Designing a nanobody against a CbiX/SirB N-terminal domain-containing protein

The target is a CbiX/SirB N-terminal domain-containing protein from Desulfomicrobiaceae.

Target sequence: MHGWIVLAHGSREPRARESFERLVARLGTMVPDRTVVPAYFSLGEPDLPTQVGSLAAAGVRHIRILPLFLLDGVHLRRDIPALVAELAQRWPAVEVRLEPGLHDDPGLLALLAQRLRG

Starting nanobody sequence: QVQLQESGGGLVQAGGSLRLSCAASGSPFRPYLMGWYRQAPGKEREFVAGIRYYVITDYADSVKGRFTISRDNAKNTVYLQMNSLKPEDTAVYYCAVAEEPSESDDYFDPDDMDYWGQGTQVTVSS

This is the structural model for those sequences.
Amino acid sequence: MHGWIVLAHGSREPRARESFERLVARLGTMVPDRTVVPAYFSLGEPDLPTQVGSLAAAGVRHIRILPLFLLDGVHLRRDIPALVAELAQRWPAVEVRLEPGLHDDPGLLALLAQRLRG
Amino acid sequence: QVQLQESGGGLVQAGGSLRLSCAASGSPFRPYLMGWYRQAPGKEREFVAGIRYYVITDYADSVKGRFTISRDNAKNTVYLQMNSLKPEDTAVYYCAVAEEPSESDDYFDPDDMDYWGQGTQVTVSS
């Protein structure tokens, strides 16, 4: 059974976190044959290690992490991969995979271009 | 505002062990980075051990294999188990945290820490 974590950078602002959590809940209703849960890299709960641990304890053995990042910054290139590698070592019976960020996703570019055209 | 409270220091003979603890309060989130630093008289504060991104542990070369850092999530507390203590480990030990991940390559630069504890004295006699 597949578990998906949608990973946000985090925010000190509660409404931003609530908006993210509603987005993830909505995504879950759109793909009901898989578990979809939120996590934060920083400034929010649950953090990524906590959510990976929760899914693993619930019996999920294939975890995919989708970074909800629009820019290919140093955290996406360096820090999140290091964290995911550490978590894979801590849960060796679980396949933990980091998905690409959204910064070059053709679907995102198409959406943005549509908005720019009016 | 984050407040840090260290405990567990004291006097111990060389070869002995101590366990330091640092309880963090006042933050709505677990700090992504917590670390232990030490300062001997007349010397600059130096990194000892840390946890970054909640789970990744790092150690100064001088303490590798002797010191172990760990965390108790239920108590929001980080620990430093110090074994095989040497007289050169004598220092005031400080807990420090950073709330946001830094883009810097020096993850544990003391100048980048946001909050510091008051320190606890560790004295190792020969």
């Amino acid at each position: 059974m597949h578990g998906w974590i949608v990973l946000a950078h985090g925010s000190r602002e509660p409404r931003a976190r609530e908006s993210f959590e509603r987005l993830v809940a909505r995504l879950g209703t759109m793909v009901p044959d898989r578990t979809v849960v939120p996590a934060y890299f920083s400034l929010g709960e649950p953090d990524l290690p906590t959510q990976v641990g929760s899914l693993a304890a619930a019996g999920v053995r294939h975890i995919r992490i989708l970074p909800l990042f629009l820019l290919d910054g140093v955290h996406l290139r360096r820090d999140i991969p290091a964290l995911v590698a550490e978590l894979a070592q801590r849960w060796p019976a679980v396949e933990v995979r980091l998905e690409p960020g959204l910064h070059d996703d053709p679907g995102l570019l198409a959406l943005l271009a549509q908005r720019l055209r009016g | 505002q984050v407040q840090l409270q260290e405990s567990g220091g004291g006097l111990v003979q060389a070869g002995g062990s101590l366990r330091l603890s640092c309880a963090a309060s006042g933050s709505p989130f677990r700090p992504y980075l917590m670390g232990w630093y030490r300062q001997a008289p007349g010397k600059e504060r130096e990194f000892v051990a840390g946890i970054r991104y909640y789970v990744i542990t790092d150690y100064a070369d001088s303490v590798k294999g002797r010191f172990t850092i760990s965390r108790d999530n239920a108590k929001n507390t980080v620990y430093l188990q110090m074994n095989s203590l040497k007289p050169e480990d004598t220092a005031v030990y400080y807990c420090a945290v950073a709330e946001e991940p830094s883009e810097s390559d020096d993850y544990f630069d003391p100048d980048d820490m946001d909050y510091w504890g008051q320190g606890t004295q560790v004295t190792v006699s020969s």

All structures and binding effects here are predicted by computer rather than measured.

1. Problem: Is any binding penalty predicted from Ser104Gly and Asp105Glu in the binder's CDR3 loop? Solution: Yes, a penalty, so the starting design remains the parent, the design to beat. Ser104 only grazes target Arg78, whereas Gly104 hydrogen-bonds to it through the backbone. However, the longer Glu105 loses Asp105's salt bridge to that arginine, and binder Glu103 loses its backbone hydrogen bond there. These losses probably outweigh the gain.

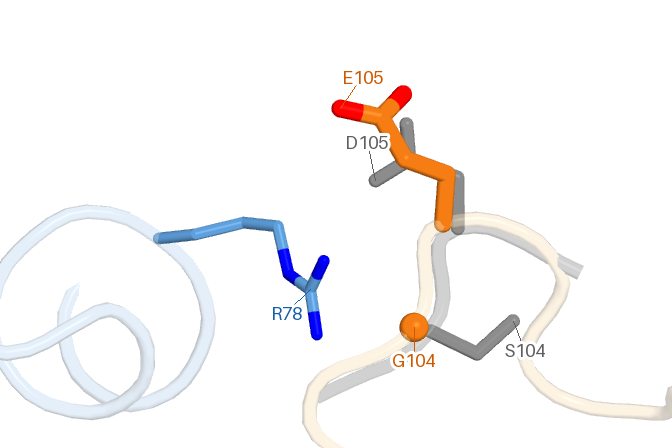
Ser104Gly and Asp105Glu beside target Arg78, with old side chains gray, new ones orange and target residues blue. In every panel, a dashed line is a polar contact in that particular model; the text goes by what most predictions agree on, which may be fewer bonds.

2. Problem: The CDR3 mutant Glu100Tyr is claimed to bind better than the parent. Agree or disagree? Solution: Disagree; it is predicted to bind far worse and is dropped. Glu100 forms a salt bridge with target Arg12 and rests against target Leu43. The mutant cannot be placed reliably, but a neutral ring cannot supply that charge pairing, a likely cost.

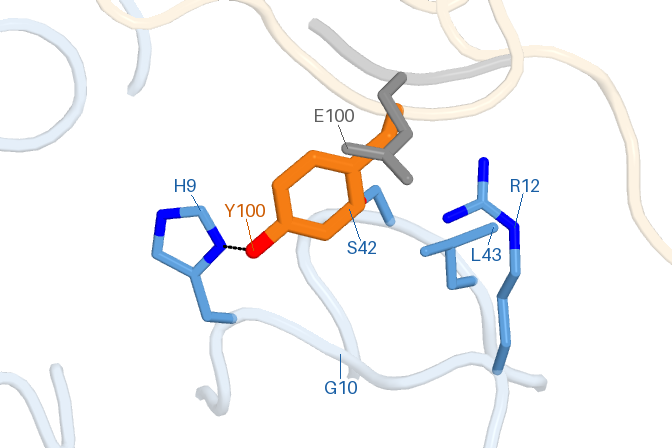
Glu100Tyr near target His9, Arg12, Ser42 and Leu43.

3. Problem: Does Pro101Ile in CDR3 reduce predicted binding? Solution: Yes, it reduces it, and the parent stays. Isoleucine keeps proline's contacts with target Phe41 and Ser42 and adds His75. Yet binder Glu100 leaves target Leu43, and binder Glu103 loses its backbone hydrogen bond to target Arg78. A side chain that branches so close to the backbone may disturb the loop.

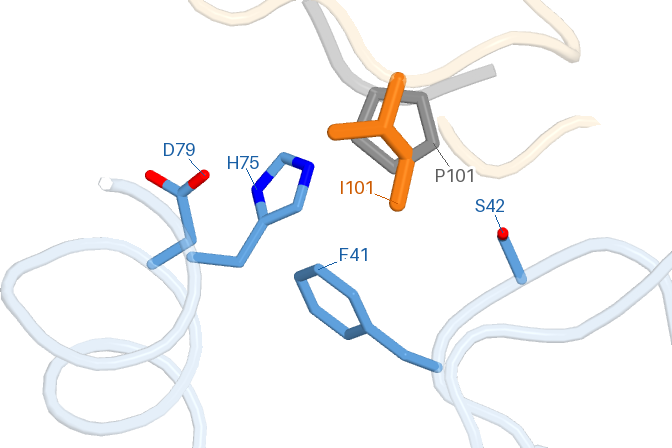
Pro101Ile among target Phe41, Ser42, His75 and Asp79.

4. Problem: Does pairing Tyr53Asn in CDR2 with Glu99Trp in CDR3 damage binding? Solution: It does; predicted binding suffers, and neither is kept. Tyr53 lies against target Phe41, Asp79 and Leu83 and hydrogen-bonds to Asp79. The smaller Asn53 touches Leu83 and bonds to Asp79's backbone but loses Phe41, which binder Tyr32 now contacts. Trp99 trades a salt bridge with target Arg12 for packing against target Leu43. Either mutation could be responsible.

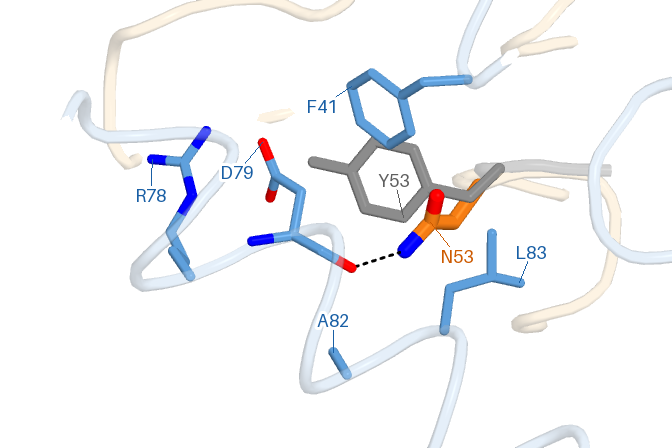
Tyr53Asn with target Phe41, Asp79 and Leu83.

5. Problem: Would Tyr53Met leave the nanobody binding any differently from the parent? Solution: Yes, more strongly in the prediction, and this mutant becomes the parent. Methionine gives up the hydrogen bond to target Asp79 but still packs against Phe41, Asp79 and Leu83. Binder Tyr32 and Tyr54 gain packing against target Phe41, as does binder Glu100 against target Arg12. A flexible, nonpolar chain seems to suit this largely hydrophobic patch and may let its neighbours settle closer.

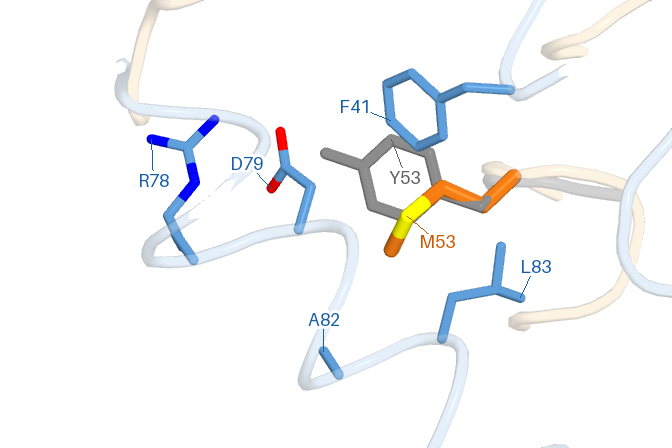
Tyr53Met with target Phe41, Asp79 and Leu83.

6. Problem: What do Val55Tyr in CDR2 and Glu103Leu in CDR3 do to affinity? Solution: They lower predicted affinity sharply and are discarded. In the parent, Val55 sits against target Pro49 and Arg90, and Glu103 against target Val74; their backbones hydrogen-bond to target Arg90 and Arg78, respectively. No dependable structure emerges for the mutant complex. Tyrosine may be too bulky here, but its effect cannot be separated from leucine's.

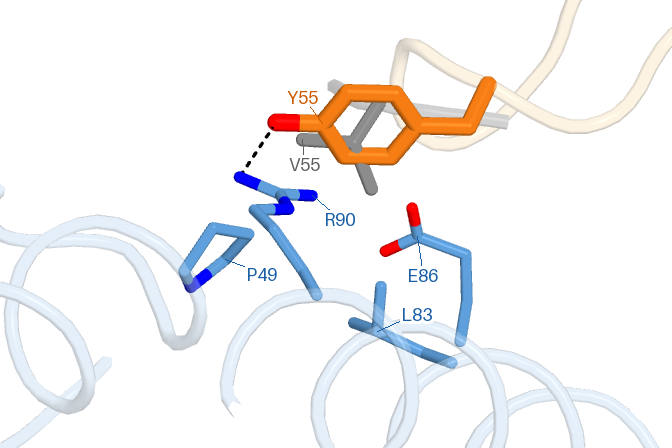
Val55Tyr near target Pro49, Leu83, Glu86 and Arg90.

7. Problem: Is there any binding penalty from Val55Phe with Glu99Asp? Solution: Yes, a large predicted one, so the parent stands. The binding geometry is again uncertain. A ring replacing Val55 might crowd target Pro49 and Arg90, while aspartate keeps Glu99's charge but may be too short to pair with target Arg12.

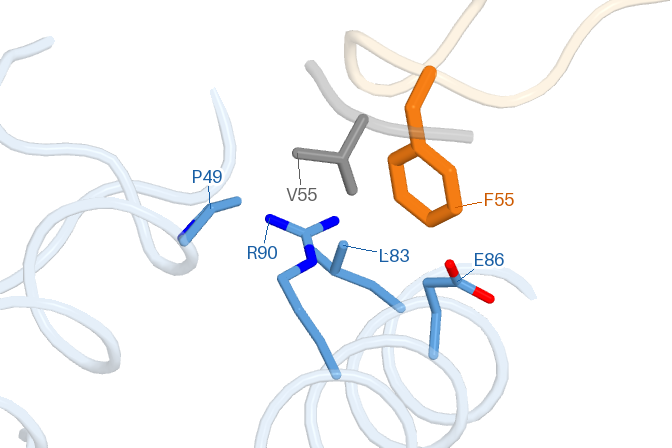
Val55Phe near target Pro49, Leu83, Glu86 and Arg90.

8. Problem: The claim is that Val55Ile, with Tyr107Gln in CDR3, makes a better binder. Agree or disagree? Solution: Agree; it is predicted to bind better, and both mutations are carried forward. Ile55 keeps valine's contacts and also reaches target Leu83, Glu86 and Leu87, suggesting that a little extra aliphatic bulk fills space along this helix. Gln107, like tyrosine, packs against and hydrogen-bonds to target Arg78. Binder Ile56 and Glu103 pick up target Leu83 and His75, respectively, although binder Asp105 loses its salt bridge. The contacts point to Ile55, but it is not tested alone.

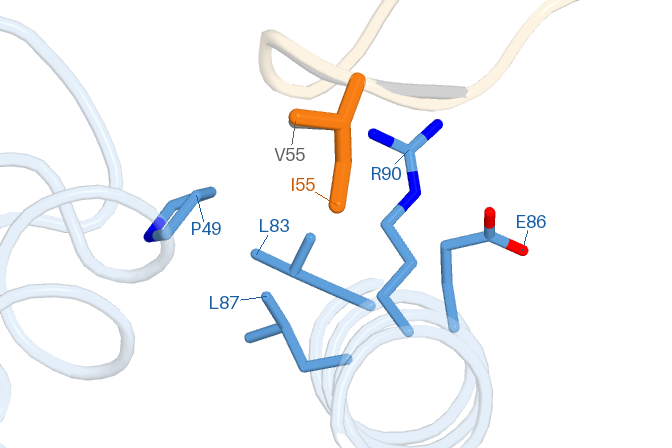
Val55Ile among target Pro49, Leu83, Glu86, Leu87 and Arg90.

9. Problem: Do Tyr32Val in CDR1 and Pro101Leu and Gln107Tyr in CDR3 reduce binding? Solution: No, they increase predicted binding, giving a new parent. At binder position 32, contact shifts from target Phe41 to Ser42. Leu101 gives up Ser42, keeps target Phe41 and His75, and adds packing against Asp79 and a backbone hydrogen bond to His75. The restored Tyr107 engages target Asp79 as well as Arg78, and binder Asp105 regains its salt bridge to Arg78. Together these gains apparently outweigh the contacts that binder Arg30, Ile56 and Glu103 lose with target Glu45, Leu83 and His75, respectively.

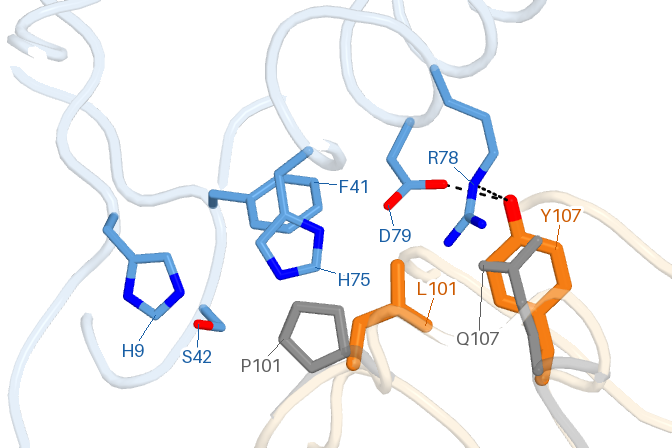
Pro101Leu and Gln107Tyr with target Phe41, Ser42, His75, Arg78 and Asp79.

10. Problem: Does combining Phe29Tyr in CDR1 with Leu101Asp and Tyr107Ile damage binding? Solution: It does; predicted binding suffers badly, and the parent is retained. Without a trustworthy mutant structure, only the old contacts offer clues. Phe29 lies against target Arg12, Arg17, Leu43 and Gly44, where an added hydroxyl may not fit. Asp101 would put a negative charge near target Phe41 and Asp79, and Ile107 cannot make tyrosine's side-chain hydrogen bonds.

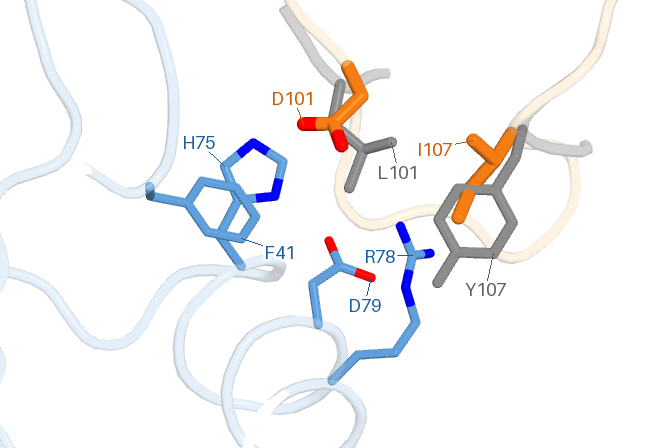
Leu101Asp and Tyr107Ile overlaid on the parent's pose, with target Phe41, His75, Arg78 and Asp79.

11. Problem: Would Phe29Leu, Ile55Asp and Glu100Asp leave the nanobody binding any differently? Solution: Yes, far more weakly by prediction, so none is kept. The mutant's placement is unresolved. Plausibly, Asp55 is unwelcome beside the target's nonpolar Leu83 and Leu87 and acidic Glu86. Leu29 also offers less surface than phenylalanine, and Asp100 may fall short of target Arg12.

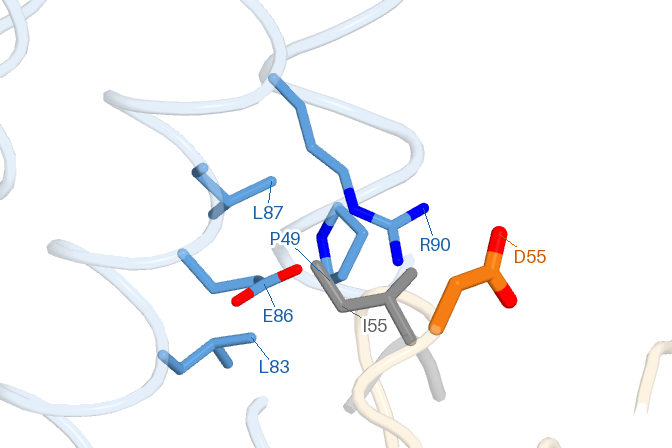
Ile55Asp overlaid on the parent's pose, with target Pro49, Leu83, Glu86, Leu87 and Arg90.

12. Problem: What do Phe29Tyr, Tyr54Arg and Tyr107Phe, one in each CDR, do to affinity? Solution: They lower computed affinity, and the parent stays. Tyr29 keeps target Leu43 and Gly44 but loses Arg12 and Arg17. Arg54 makes a salt bridge with target Asp47, sacrificing tyrosine's hydrogen bond to the Phe41 backbone and its packing against Phe41, Asp47 and Pro49. Phe107, lacking a hydroxyl, retains only packing against target Arg78. The new salt bridge seems insufficient to repay these losses.

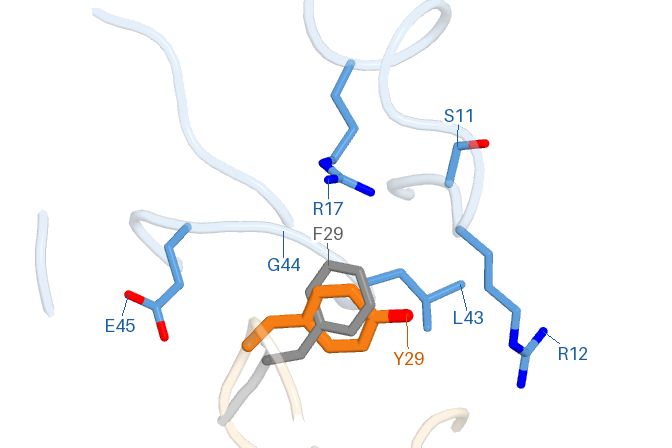
Phe29Tyr near target Arg12, Arg17, Leu43 and Gly44.

13. Problem: Is any binding penalty expected from Glu103Asp in CDR3? Solution: None, and no bonus either, so the parent keeps Glu103. Aspartate preserves both the contact with target Val74 and the hydrogen bond to target Arg78. That bond comes from the binder's backbone, which may explain why shortening the side chain matters little.

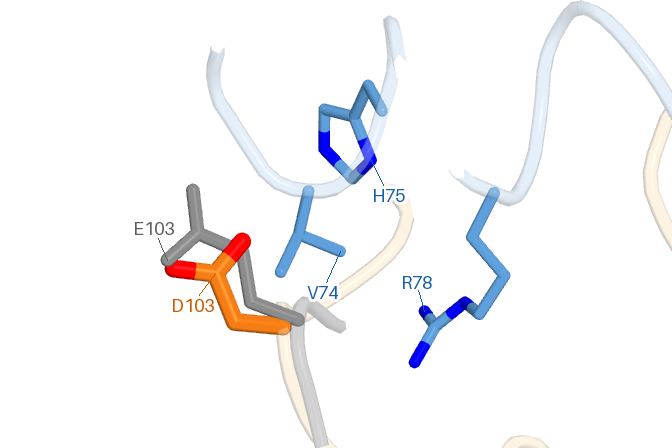
Glu103Asp beside target Val74, His75 and Arg78.

14. Problem: A mutant with Tyr54Leu and Ile56Phe in CDR2, plus Leu101Pro, is claimed to beat the parent. Agree or disagree? Solution: Disagree; its modelled binding is far worse, and it is set aside. Leu54 still touches target Asp47 and Pro49 but loses both packing and hydrogen bonding with Phe41. Pro101 loses target Asp79 and, having no backbone NH, the hydrogen bond to His75. Phe56 adds target Ala82 and Leu83 to its Glu86 contact, but binder Met53 loses Leu83, perhaps displaced by the ring. Each mutation's share is unknown.

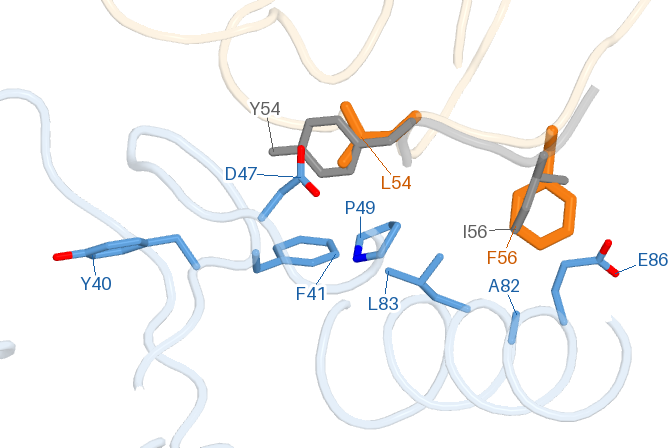
Tyr54Leu and Ile56Phe with target Phe41, Asp47, Pro49, Ala82, Leu83 and Glu86.

15. Problem: Do Pro28Asn in CDR1 and Ile55Lys in CDR2 reduce binding? Solution: Yes, predicted binding falls steeply, and the parent remains. The prediction does not settle on a bound arrangement. Pro28 merely brushes target Glu45, though it may help shape its loop. Lysine would bring a positive charge to Ile55's snug site by target Leu83, Leu87 and Arg90, which seems the likelier difficulty.

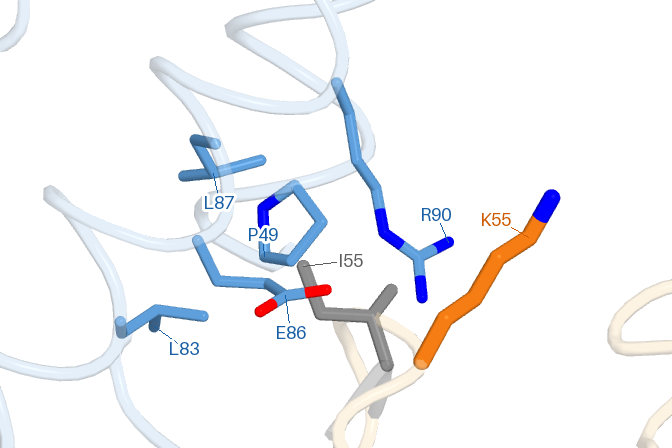
Ile55Lys overlaid on the parent's pose, with target Pro49, Leu83, Glu86, Leu87 and Arg90.

The best design is mutant 9, which differs from the start by Tyr32Val, Tyr53Met, Val55Ile and Pro101Leu. It is predicted to bind far better than the starting nanobody, with a confidently modelled interface.

Final sequence: QVQLQESGGGLVQAGGSLRLSCAASGSPFRPVLMGWYRQAPGKEREFVAGIRMYIITDYADSVKGRFTISRDNAKNTVYLQMNSLKPEDTAVYYCAVAEELSESDDYFDPDDMDYWGQGTQVTVSS

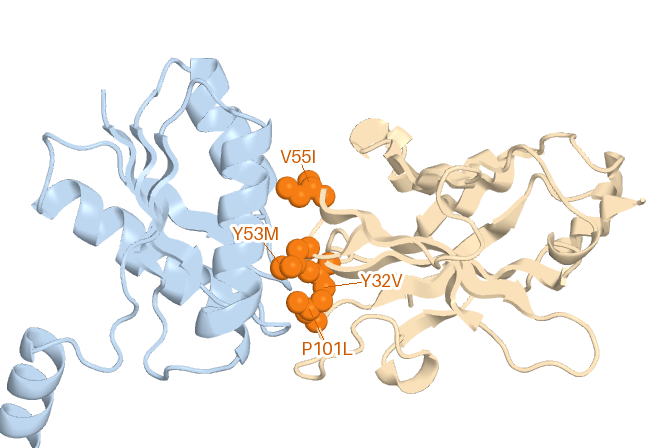
The final complex, with the target pale blue, the binder pale orange and side chains that differ from the start as orange spheres.

What does this target want from a binder? The predictions favor nonpolar, nonaromatic side chains on its hydrophobic surface: binder Met53 against target Phe41 and Leu83, binder Ile55 against target Pro49, Leu83 and Leu87, and binder Leu101 against target Phe41 and His75. Only Met53's benefit is isolated; the others, like binder Val32, arrive in combinations.

Around this core, the predictions favor keeping the binder's aromatic Phe29, Tyr54 and Tyr107, with the tyrosines supplying hydrogen bonds as well as packing. They also favor complementary charges: binder Glu99 and Glu100 at target Arg12, and binder Asp105 at target Arg78, which the CDR3 backbone also holds. Binder position 103 accepts either acidic residue.

The clearest binder changes to avoid are Glu100Tyr and Pro101Ile, each unfavorable alone. Evidence from combined mutations also argues against aromatic or charged residues at position 55, an acid at position 101 and replacing Tyr54.